# Fitting a Small Protein to a Patch of Grease and Charge

The problem here is a mixed surface. The site on the target, a histidine phosphatase family protein from a Caldilineaceae bacterium, sets greasy side chains beside charged ones of both signs, with polar backbone groups exposed among them. A binder has to cover the grease without stranding the charges. Ours is a minibinder of 73 residues, changed by one or two edits at a time, each time starting from the best design so far. Everything below, structures and outcomes alike, is a structural model's prediction: likely, but not verified by experiment.

Target sequence: MTAPKEPLRMEINRIKRLTVVRHGRATEAGNAEDDQARTLVKKGAKDLRRLTRVLQRLDPPVDLLVTSPAVRAVQSAEVLADCIGYEGRLLVEDEIYGATPATLLHVVSNLPESAEHVMLVGHNPGMEGLISGLCAGSSLRLNMHLSTGGLAHMELEIYWWQQVRWGCGELQMFVNPKRMPKG

Starting binder sequence: SKRREALEKAIEKLEEEREKVEKGEVKDYSFVLNVSGPFVEIPGISSDNEEDFKEILLLMIDQKIRRFKRELS

Co-folded model of the target and the binder:
């Protein structure tokens, strides 16, 4: 019987996982006084289902699904939940709608500490800025486009969500579902 | 060890891919950086802008090289 794992493994075990998804394609706003009511269209749901094979390979699996209150985001989260067999509640977080990258960082810092892999469903430009900030140190550093239905998977070098900070992330996946095989 | 050997080979492969990306030899359609062993595959990346695609891919490659080198030291 050897001693428990050494401190080196402690550094490895200080990984939280964050998967960010931009909601799928939605109805166009008319003179829309209620942008939040725009709904996910059939093509948007199809795009999200293409992510299934990638999502099912994530380890550990998503154990908390958080979404913007916008209807298109909730509907996107529902499709994704079905794809991955997620049986928990969707946590609706009002702060995600229209959020700046700084507000999104705050939302991430307040995630339940029991969660090891959180999926966050939201909007641009905040989501792009969050990815850039976590992975490159500044919300303005990376010039990248996260498509509707697009996904970024990150490993964060933190033990607790409250430790989240710019630059703590390693980008593991950046996926445009429109460029994936139908599957 | 098998792990050390796998890391060294992964770094070598990543450096080769990095060079191709810098030269613009990697396209903006489906690309899988398949690094065997305990490492996560990188599914295809695409963007409407070749520079965005290049920037994202170089970031991902450089982050992995840096981490793997730390694991070797």
């Amino acid at each position: 019987m050897t001693a428990p794992k050494e401190p080196l493994r402690m550094e490895i075990n200080r990984i939280k996982r964050l998967t960010v998804v931009r909601h799928g394609r939605a109805t166009e706003a008319g003179n829309a006084e209620d942008d939040q009511a725009r709904t996910l269209v059939k093509k948007g749901a199809k795009d999200l289902r293409r992510l299934t094979r990638v999502l099912q390979r994530l380890d550990p699996p998503v154990d908390l699904l958080v979404t913007s209150p916008a209807v298109r985001a909730v509907q996107s989260a529902e499709v994704l939940a079905d794809c991955i067999g997620y049986e928990g509640r969707l946590l609706v977080e009002d702060e995600i709608y229209g959020a700046t990258p700084a507000t999104l960082l705050h939302v991430v810092s307040n995630l339940p500490e029991s969660a090891e892999h959180v999926m966050l469903v939201g909007h641009n430009p905040g989501m792009e800025g969050l990815i850039s900030g976590l992975c490159a140190g500044s919300s303005l550093r990376l010039n990248m486009h996260l498509s509707t239905g697009g996904l970024a998977h990150m490993e964060l070098e933190i033990y607790w969500w409250q430790q989240v900070r710019w630059g703590c992330g390693e980008l593991q996946m950046f996926v445009n579902p429109k460029r994936m095989p139908k599957g | 060890s098998k792990r050390r050997e796998a890391l060294e080979k992964a770094i070598e492969k990543l450096e080769e891919e990095r060079e191709k990306v810098e030269k613009g030899e990697v396209k903006d359609y489906s690309f899988v950086l398949n690094v065997s062993g305990p490492f996560v595959e990188i599914p295809g990346i695409s963007s409407d802008n070749e520079e965005d695609f290049k920037e994202i891919l170089l970031l991902m490659i450089d982050q992995k090289i840096r981490r793997f080198k730390r694991e070797l030291s």

In the starting model, the binder's third helix supplies most of the contacts. I56, L59 and M60 cover greasy target residues, Q63 hydrogen-bonds to the target's backbone, and R67 and R70 form salt bridges with the target's E170 and E157. Ahead of the helix, a loop and a short strand add E41, which pairs with the target's R57, and S46, which lies against R179.

## The strand and the start of helix 3

The first design makes one edit, I to Y at position 56, on the target-facing side of helix 3. The binder's predicted affinity suffers impairment, and the starting design remains the best. I56 rests against the target's M144 and F174. With Y56 the model settles on no reliable pose, so the new contacts can't be read. A plausible reason is size: tyrosine is bulkier than isoleucine and carries a polar hydroxyl.

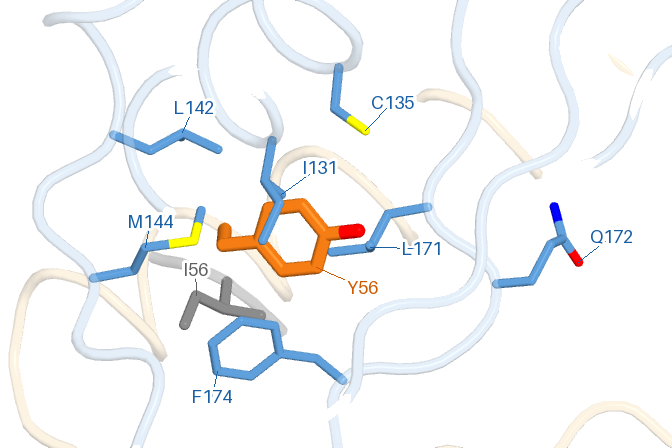
I56Y, with the old side chain in gray, the new one in orange and target residues, including M144, L171 and F174, in blue. Throughout, dashed lines are the polar contacts of just the one model drawn; some don't hold up in repeat predictions, and the text doesn't count them.

The second design combines S to V at position 46, on the strand, with I to L at position 56. Set against the best design so far, this variant is predicted to be a stronger binder, and it becomes the new best. S46 only lies against R179, whereas V46 also reaches V175 and M180, and its backbone pairs with that of F174 and N176. L56 keeps F174 but gives up M144. The salt bridge from E41 to R57 disappears. The added greasy contact at V46 probably helps, but the two edits are not tested apart.

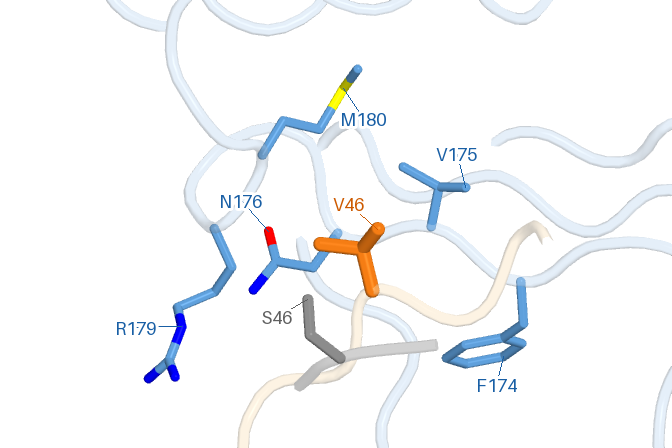
S46V, shown with the target's F174, V175, N176, R179 and M180.

The next design takes F to D at position 31, on helix 2. Of the two, the better predicted binder is the variant, which is carried forward. Neither F31 nor D31 has a steady contact with the target, and Q63 even loses its hydrogen bond to the backbone of C135. The contacts do not explain the gain.

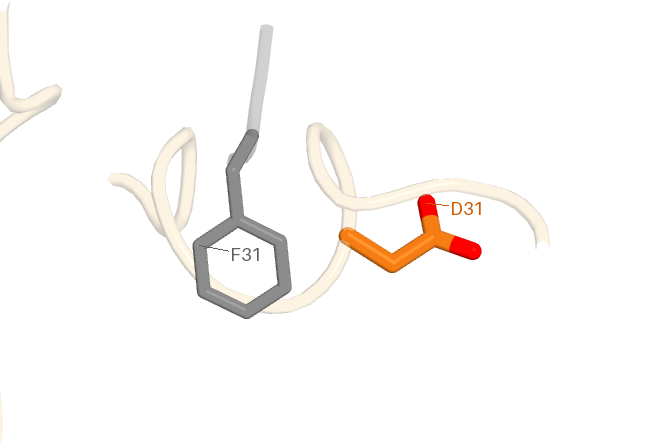
F31D, with no target residue close enough to be drawn.

## The loop and the greasy face of helix 3

Now come two edits together: D to W at position 48, in the loop between strand and helix, and L to F at position 59, on helix 3. The variant's predicted grip loosens greatly, so the best design so far stays. D48 hydrogen-bonds to the target's N176, and its backbone bonds to R179; W48 lies against H145 instead. L59 touches C135, L142 and L171, while F59 trades L171 for A136. The whole pose shifts, and the strand's backbone pairing with F174 and N176 is lost. Both new side chains are large aromatics, which may be hard to fit here, but the pair can't say which one matters more.

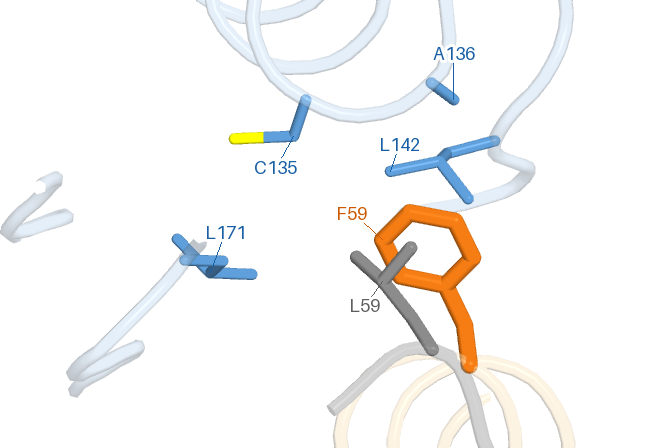
L59F, shown with the target's C135, A136, L142 and L171.

The following design changes L to K at position 56 and K to M at position 64, both on helix 3. Against the target it is expected to perform far worse than the best design so far, which is kept. L56 rests on F174, and K64 has no steady contact. Neither replacement is placed reliably by the model. A charged lysine is likely a poor stand-in for leucine beside a phenylalanine, though the methionine at 64 may contribute too.

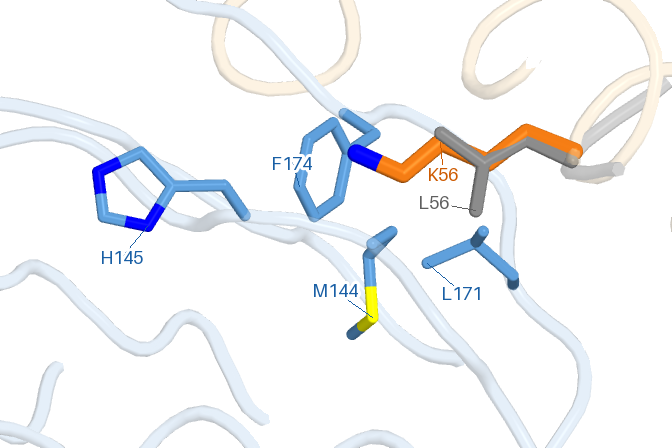
L56K, shown with the target's M144, H145, L171 and F174.

Position 59 returns alone, as L to V. In the event of this edit, predicted affinity drops sharply, and the best design so far is unchanged. L59 spans C135, L142 and L171; V59 has no dependable pose. Valine is smaller than leucine, so it probably fills this greasy spot less well.

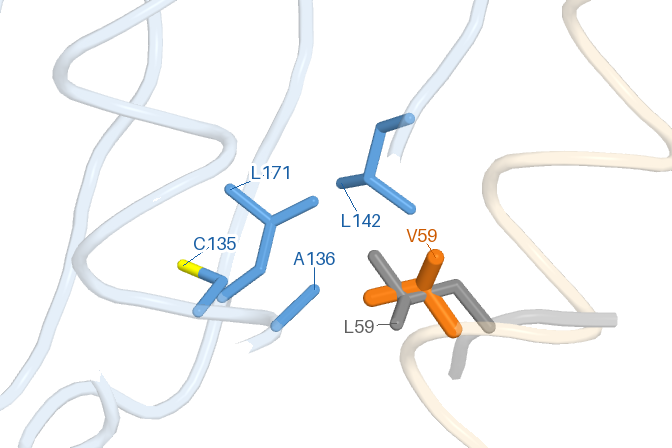
L59V, shown with the target's C135, A136, L142 and L171.

## The strand

The next edit is G to I at position 44, at the start of the strand. What follows for binding is a predicted enhancement, and the variant becomes the best design so far. G44 has no side chain to offer, only a backbone pairing with F174. I44 keeps that pairing and lays a greasy side chain against the target's R57. The extra contact likely accounts for some of the gain.

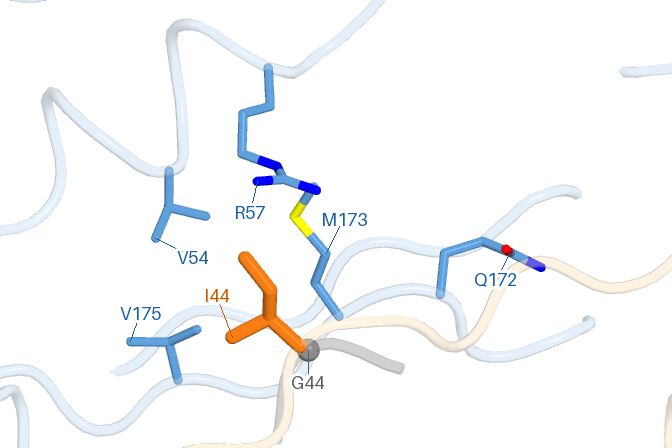
G44I, shown with the target's V54, R57, Q172, M173 and V175.

One residue along, I becomes Q at position 45. Set against the best design so far, this variant is predicted to be a much weaker binder and is dropped. I45 only grazes F174, while Q45 lies against R179, so the edited residue itself gains contact. Its neighbors pay: the pose shifts, and both I44 and V46 lose their backbone pairing with F174. Swapping a greasy residue for a polar one may upset the strand's placement, but the contacts don't show how.

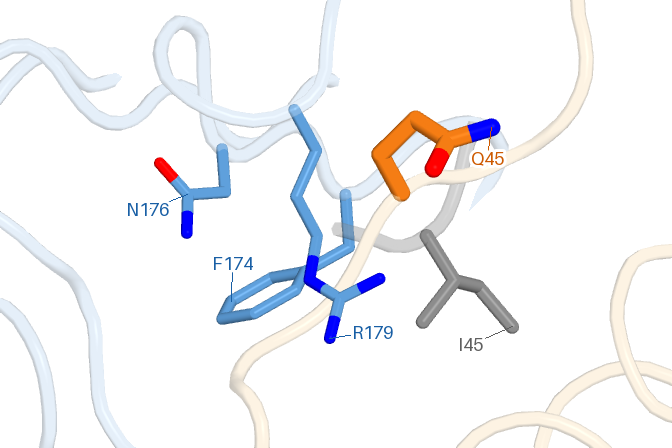
I45Q, shown with the target's F174, N176 and R179.

## The first turns of helix 3 and the loops before it

At position 55, on helix 3, E becomes L. Of the two, the better predicted binder is neither, so the best design so far stands. E55 lies against L142 and hydrogen-bonds to the backbone of N143 and M144. L55 keeps the contact with L142 but loses both hydrogen bonds. Leucine's better match to a greasy neighbor may roughly offset that loss.

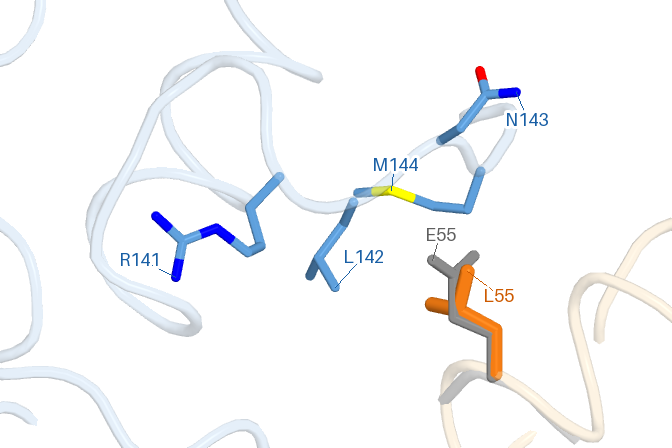
E55L, shown with the target's R141, L142, N143 and M144.

The same position then takes E to W, together with R to H at position 67, farther down the helix. The variant's predicted grip on the target loosens greatly, and it is not kept. W55 covers L142, N143 and M144 but makes no hydrogen bonds there. R67 holds E170 through a salt bridge; H67 manages only a hydrogen bond and some packing. R66 and R70 now reach E170, while Q63 loses two of its backbone bonds. Histidine's weaker positive charge may be part of the cause, but the tryptophan can't be ruled out.

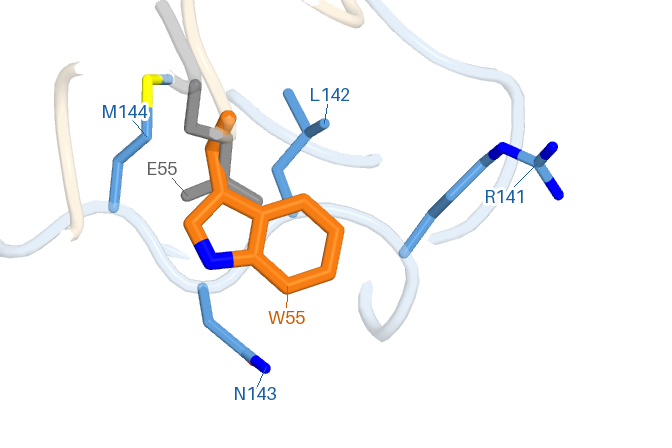
E55W, shown with the target's R141, L142, N143 and M144.

Next come S to A at position 47, in the loop, and D to E at position 52, near the start of helix 3. Against the target, this variant is expected to perform on par with the best design so far, which stays in place. S47 grazes F174, N176 and R179, and A47 grazes only R179. D52 and E52 both rest on M144 and hydrogen-bond to the backbone of H145. Glutamate keeps aspartate's charge, which fits the lack of change.

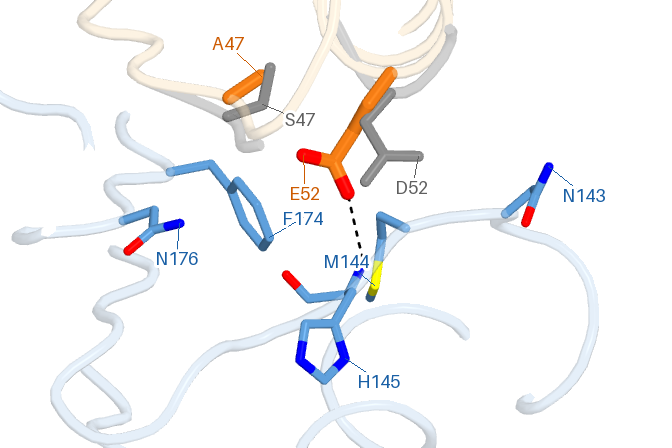
D52E and S47A, shown with the target's N143, M144, H145, F174 and N176.

The next design joins P to E at position 43, in the loop before the strand, with R to E at position 67. In the event of both edits, predicted affinity falls by a large margin, and the best design so far holds. P43 only skims Q172, while E43 gains a salt bridge with R57. At 67 the change runs the other way: R67 pairs with E170, and E67 brings a negative charge near that negative residue. Repulsion there is a likely contributor, although the edits are not separated.

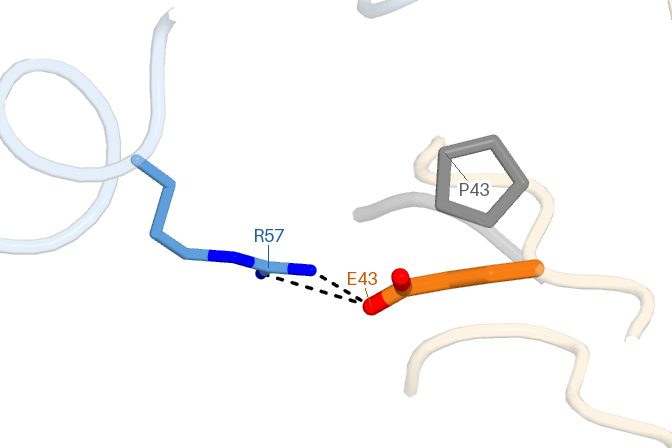
P43E, shown with the target's R57.

Position 48 is now edited alone, D to F. What follows for binding is a severe predicted impairment, and the variant is set aside. D48 has its hydrogen bond to N176 and its backbone bond to R179; F48 merely brushes F174 and R179. The pose shifts, and I44 and V46 again lose their pairing with F174. A greasy aromatic can't replace aspartate's charge and polar contacts, which probably matters here.

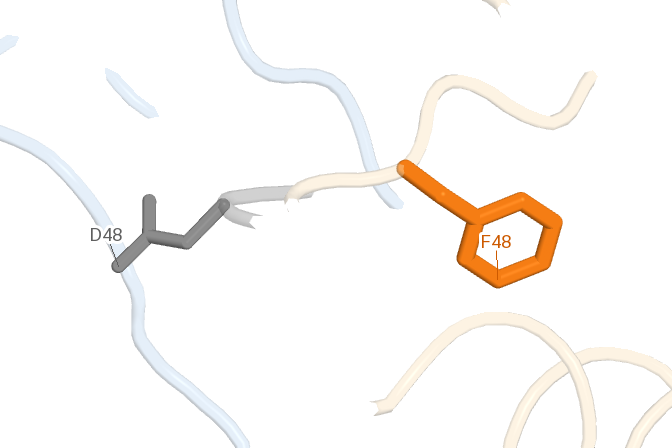
D48F, with no target residue close enough to be drawn.

Two edits follow: I to H at position 44 and D to L at position 52. Set against the best design so far, this variant is predicted to be a far weaker binder, and it is not carried forward. H44 looks busy, with a hydrogen bond to R57, packing on R57 and M173, and backbone pairing with Q172 and F174. L52 touches H145 and F174 but loses D52's contact with M144 and its hydrogen bond to the backbone of H145. D48 and E55 lose hydrogen bonds as well. The lost polar contacts may outweigh the new ones, but the share of each edit is unknown.

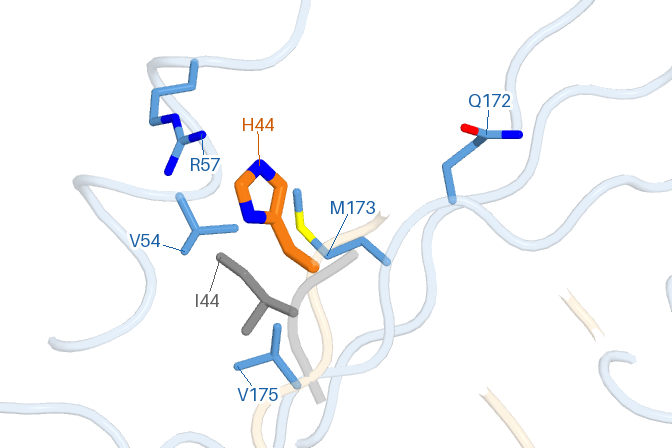
I44H, shown with the target's V54, R57, Q172, M173 and V175.

## Farther along helix 3

This design pairs K to R at position 64 with E to M at position 71, near the binder's end. Of the two, the better predicted binder is the variant, and it becomes the best design so far. K64 forms a salt bridge with E170. R64 keeps it, lies against the same residue, and adds hydrogen bonds to Q172 and to the backbone of L171. Neither E71 nor M71 has a steady target contact. Arginine's larger, charged head group probably helps, though the methionine's effect is not isolated.

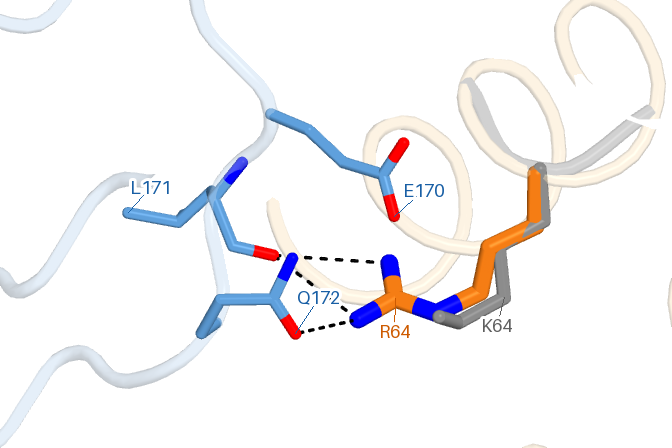
K64R, shown with the target's E170, L171 and Q172.

Next, Q becomes N at position 63. The variant's predicted grip loosens, and the best design so far remains. Q63 hydrogen-bonds to the backbone of C135, G169 and L171 and rests on E170. N63 keeps all of this except the bond to G169. Asparagine has the same amide on a shorter side chain, so reduced reach is a likely reason.

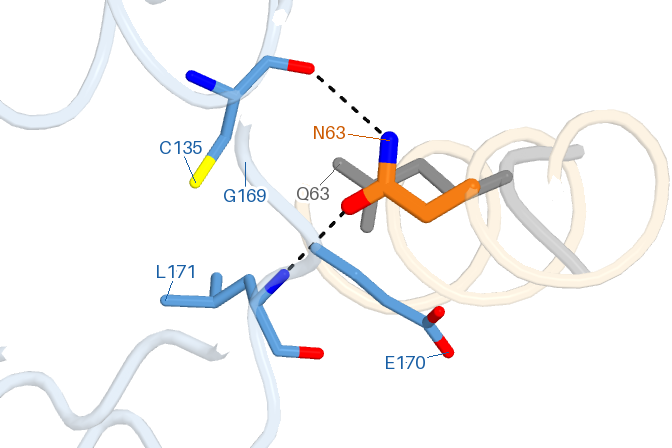
Q63N, shown with the target's C135, G169, E170 and L171.

The same Q to N at position 63 now comes with E to M at position 55. Against the target, this pair is expected to perform worse than the best design so far, which is retained. N63 again lacks the bond to G169. M55 still covers L142, N143 and M144 but loses E55's hydrogen bonds to the backbone of N143 and M144. Since the asparagine is predicted to weaken binding by itself, it may be enough to explain the result; what the methionine adds is unclear.

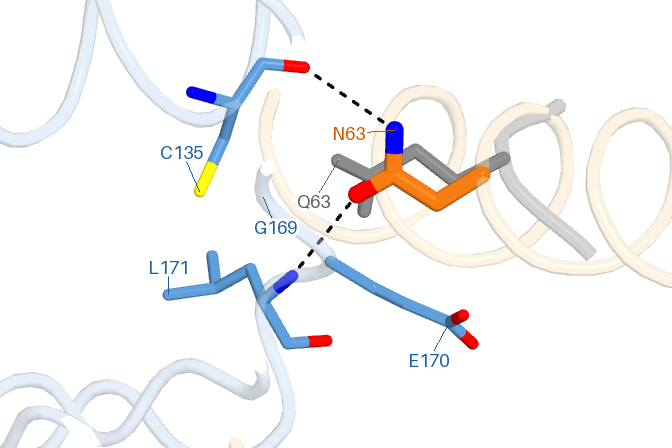
Q63N in the design that also carries E55M, shown with the target's C135, G169, E170 and L171.

## The loop ahead of the strand

Finally, P becomes V at position 43. In the event of this edit, predicted affinity will probably stay put, and the best design so far is not replaced. P43 and V43 both just skim Q172. With so little contact before or after, a small effect is unsurprising.

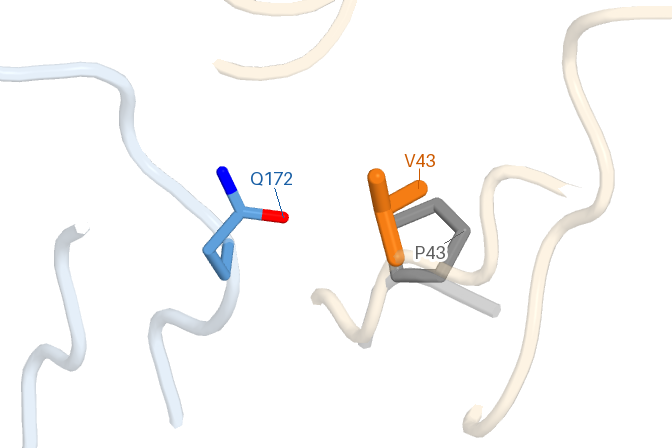
P43V, shown with the target's Q172.

The overall best is therefore the design that introduced R64 and M71, which also carries D31, I44, V46 and L56. It is predicted to bind far better than the starting design.

Final binder sequence: SKRREALEKAIEKLEEEREKVEKGEVKDYSDVLNVSGPFVEIPIIVSDNEEDFKELLLLMIDQRIRRFKRMLS

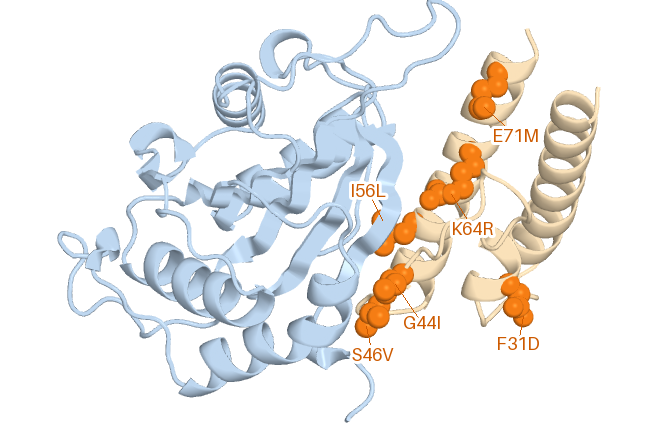
The whole final complex, with the target in pale blue, the binder in pale orange, and the side chains that differ from the start as orange spheres.

## What this target wants from a binder

The predictions favor a greasy strand, a greasy helix face and a positively charged helix end. On the strand, isoleucine at 44 improves on glycine, and position 45 should stay greasy rather than become glutamine. Valine at 46 is favored too, though its gain is shared with leucine at 56.

On helix 3, positions 56 and 59 want medium-sized greasy side chains to meet F174, C135, L142 and L171. Tyrosine at 56 and valine at 59 are each unfavorable alone; lysine at 56 and phenylalanine at 59 appear only in losing pairs. Position 63 wants glutamine, whose reach asparagine lacks.

Charge should answer charge. Arginine at 64 and 67 suits the target's E170, and losing or reversing the positive charge at 67 goes with large predicted losses, though always beside a second edit. In the loop, aspartate at 48 should stay, since phenylalanine there is costly by itself. An acid at 52 looks safe, while leucine there is doubtful.

Some positions are forgiving. Position 55 accepts leucine, and 43 accepts valine. Position 31 is a reminder that an edit far from the target can still change the prediction, for reasons the contacts do not reveal.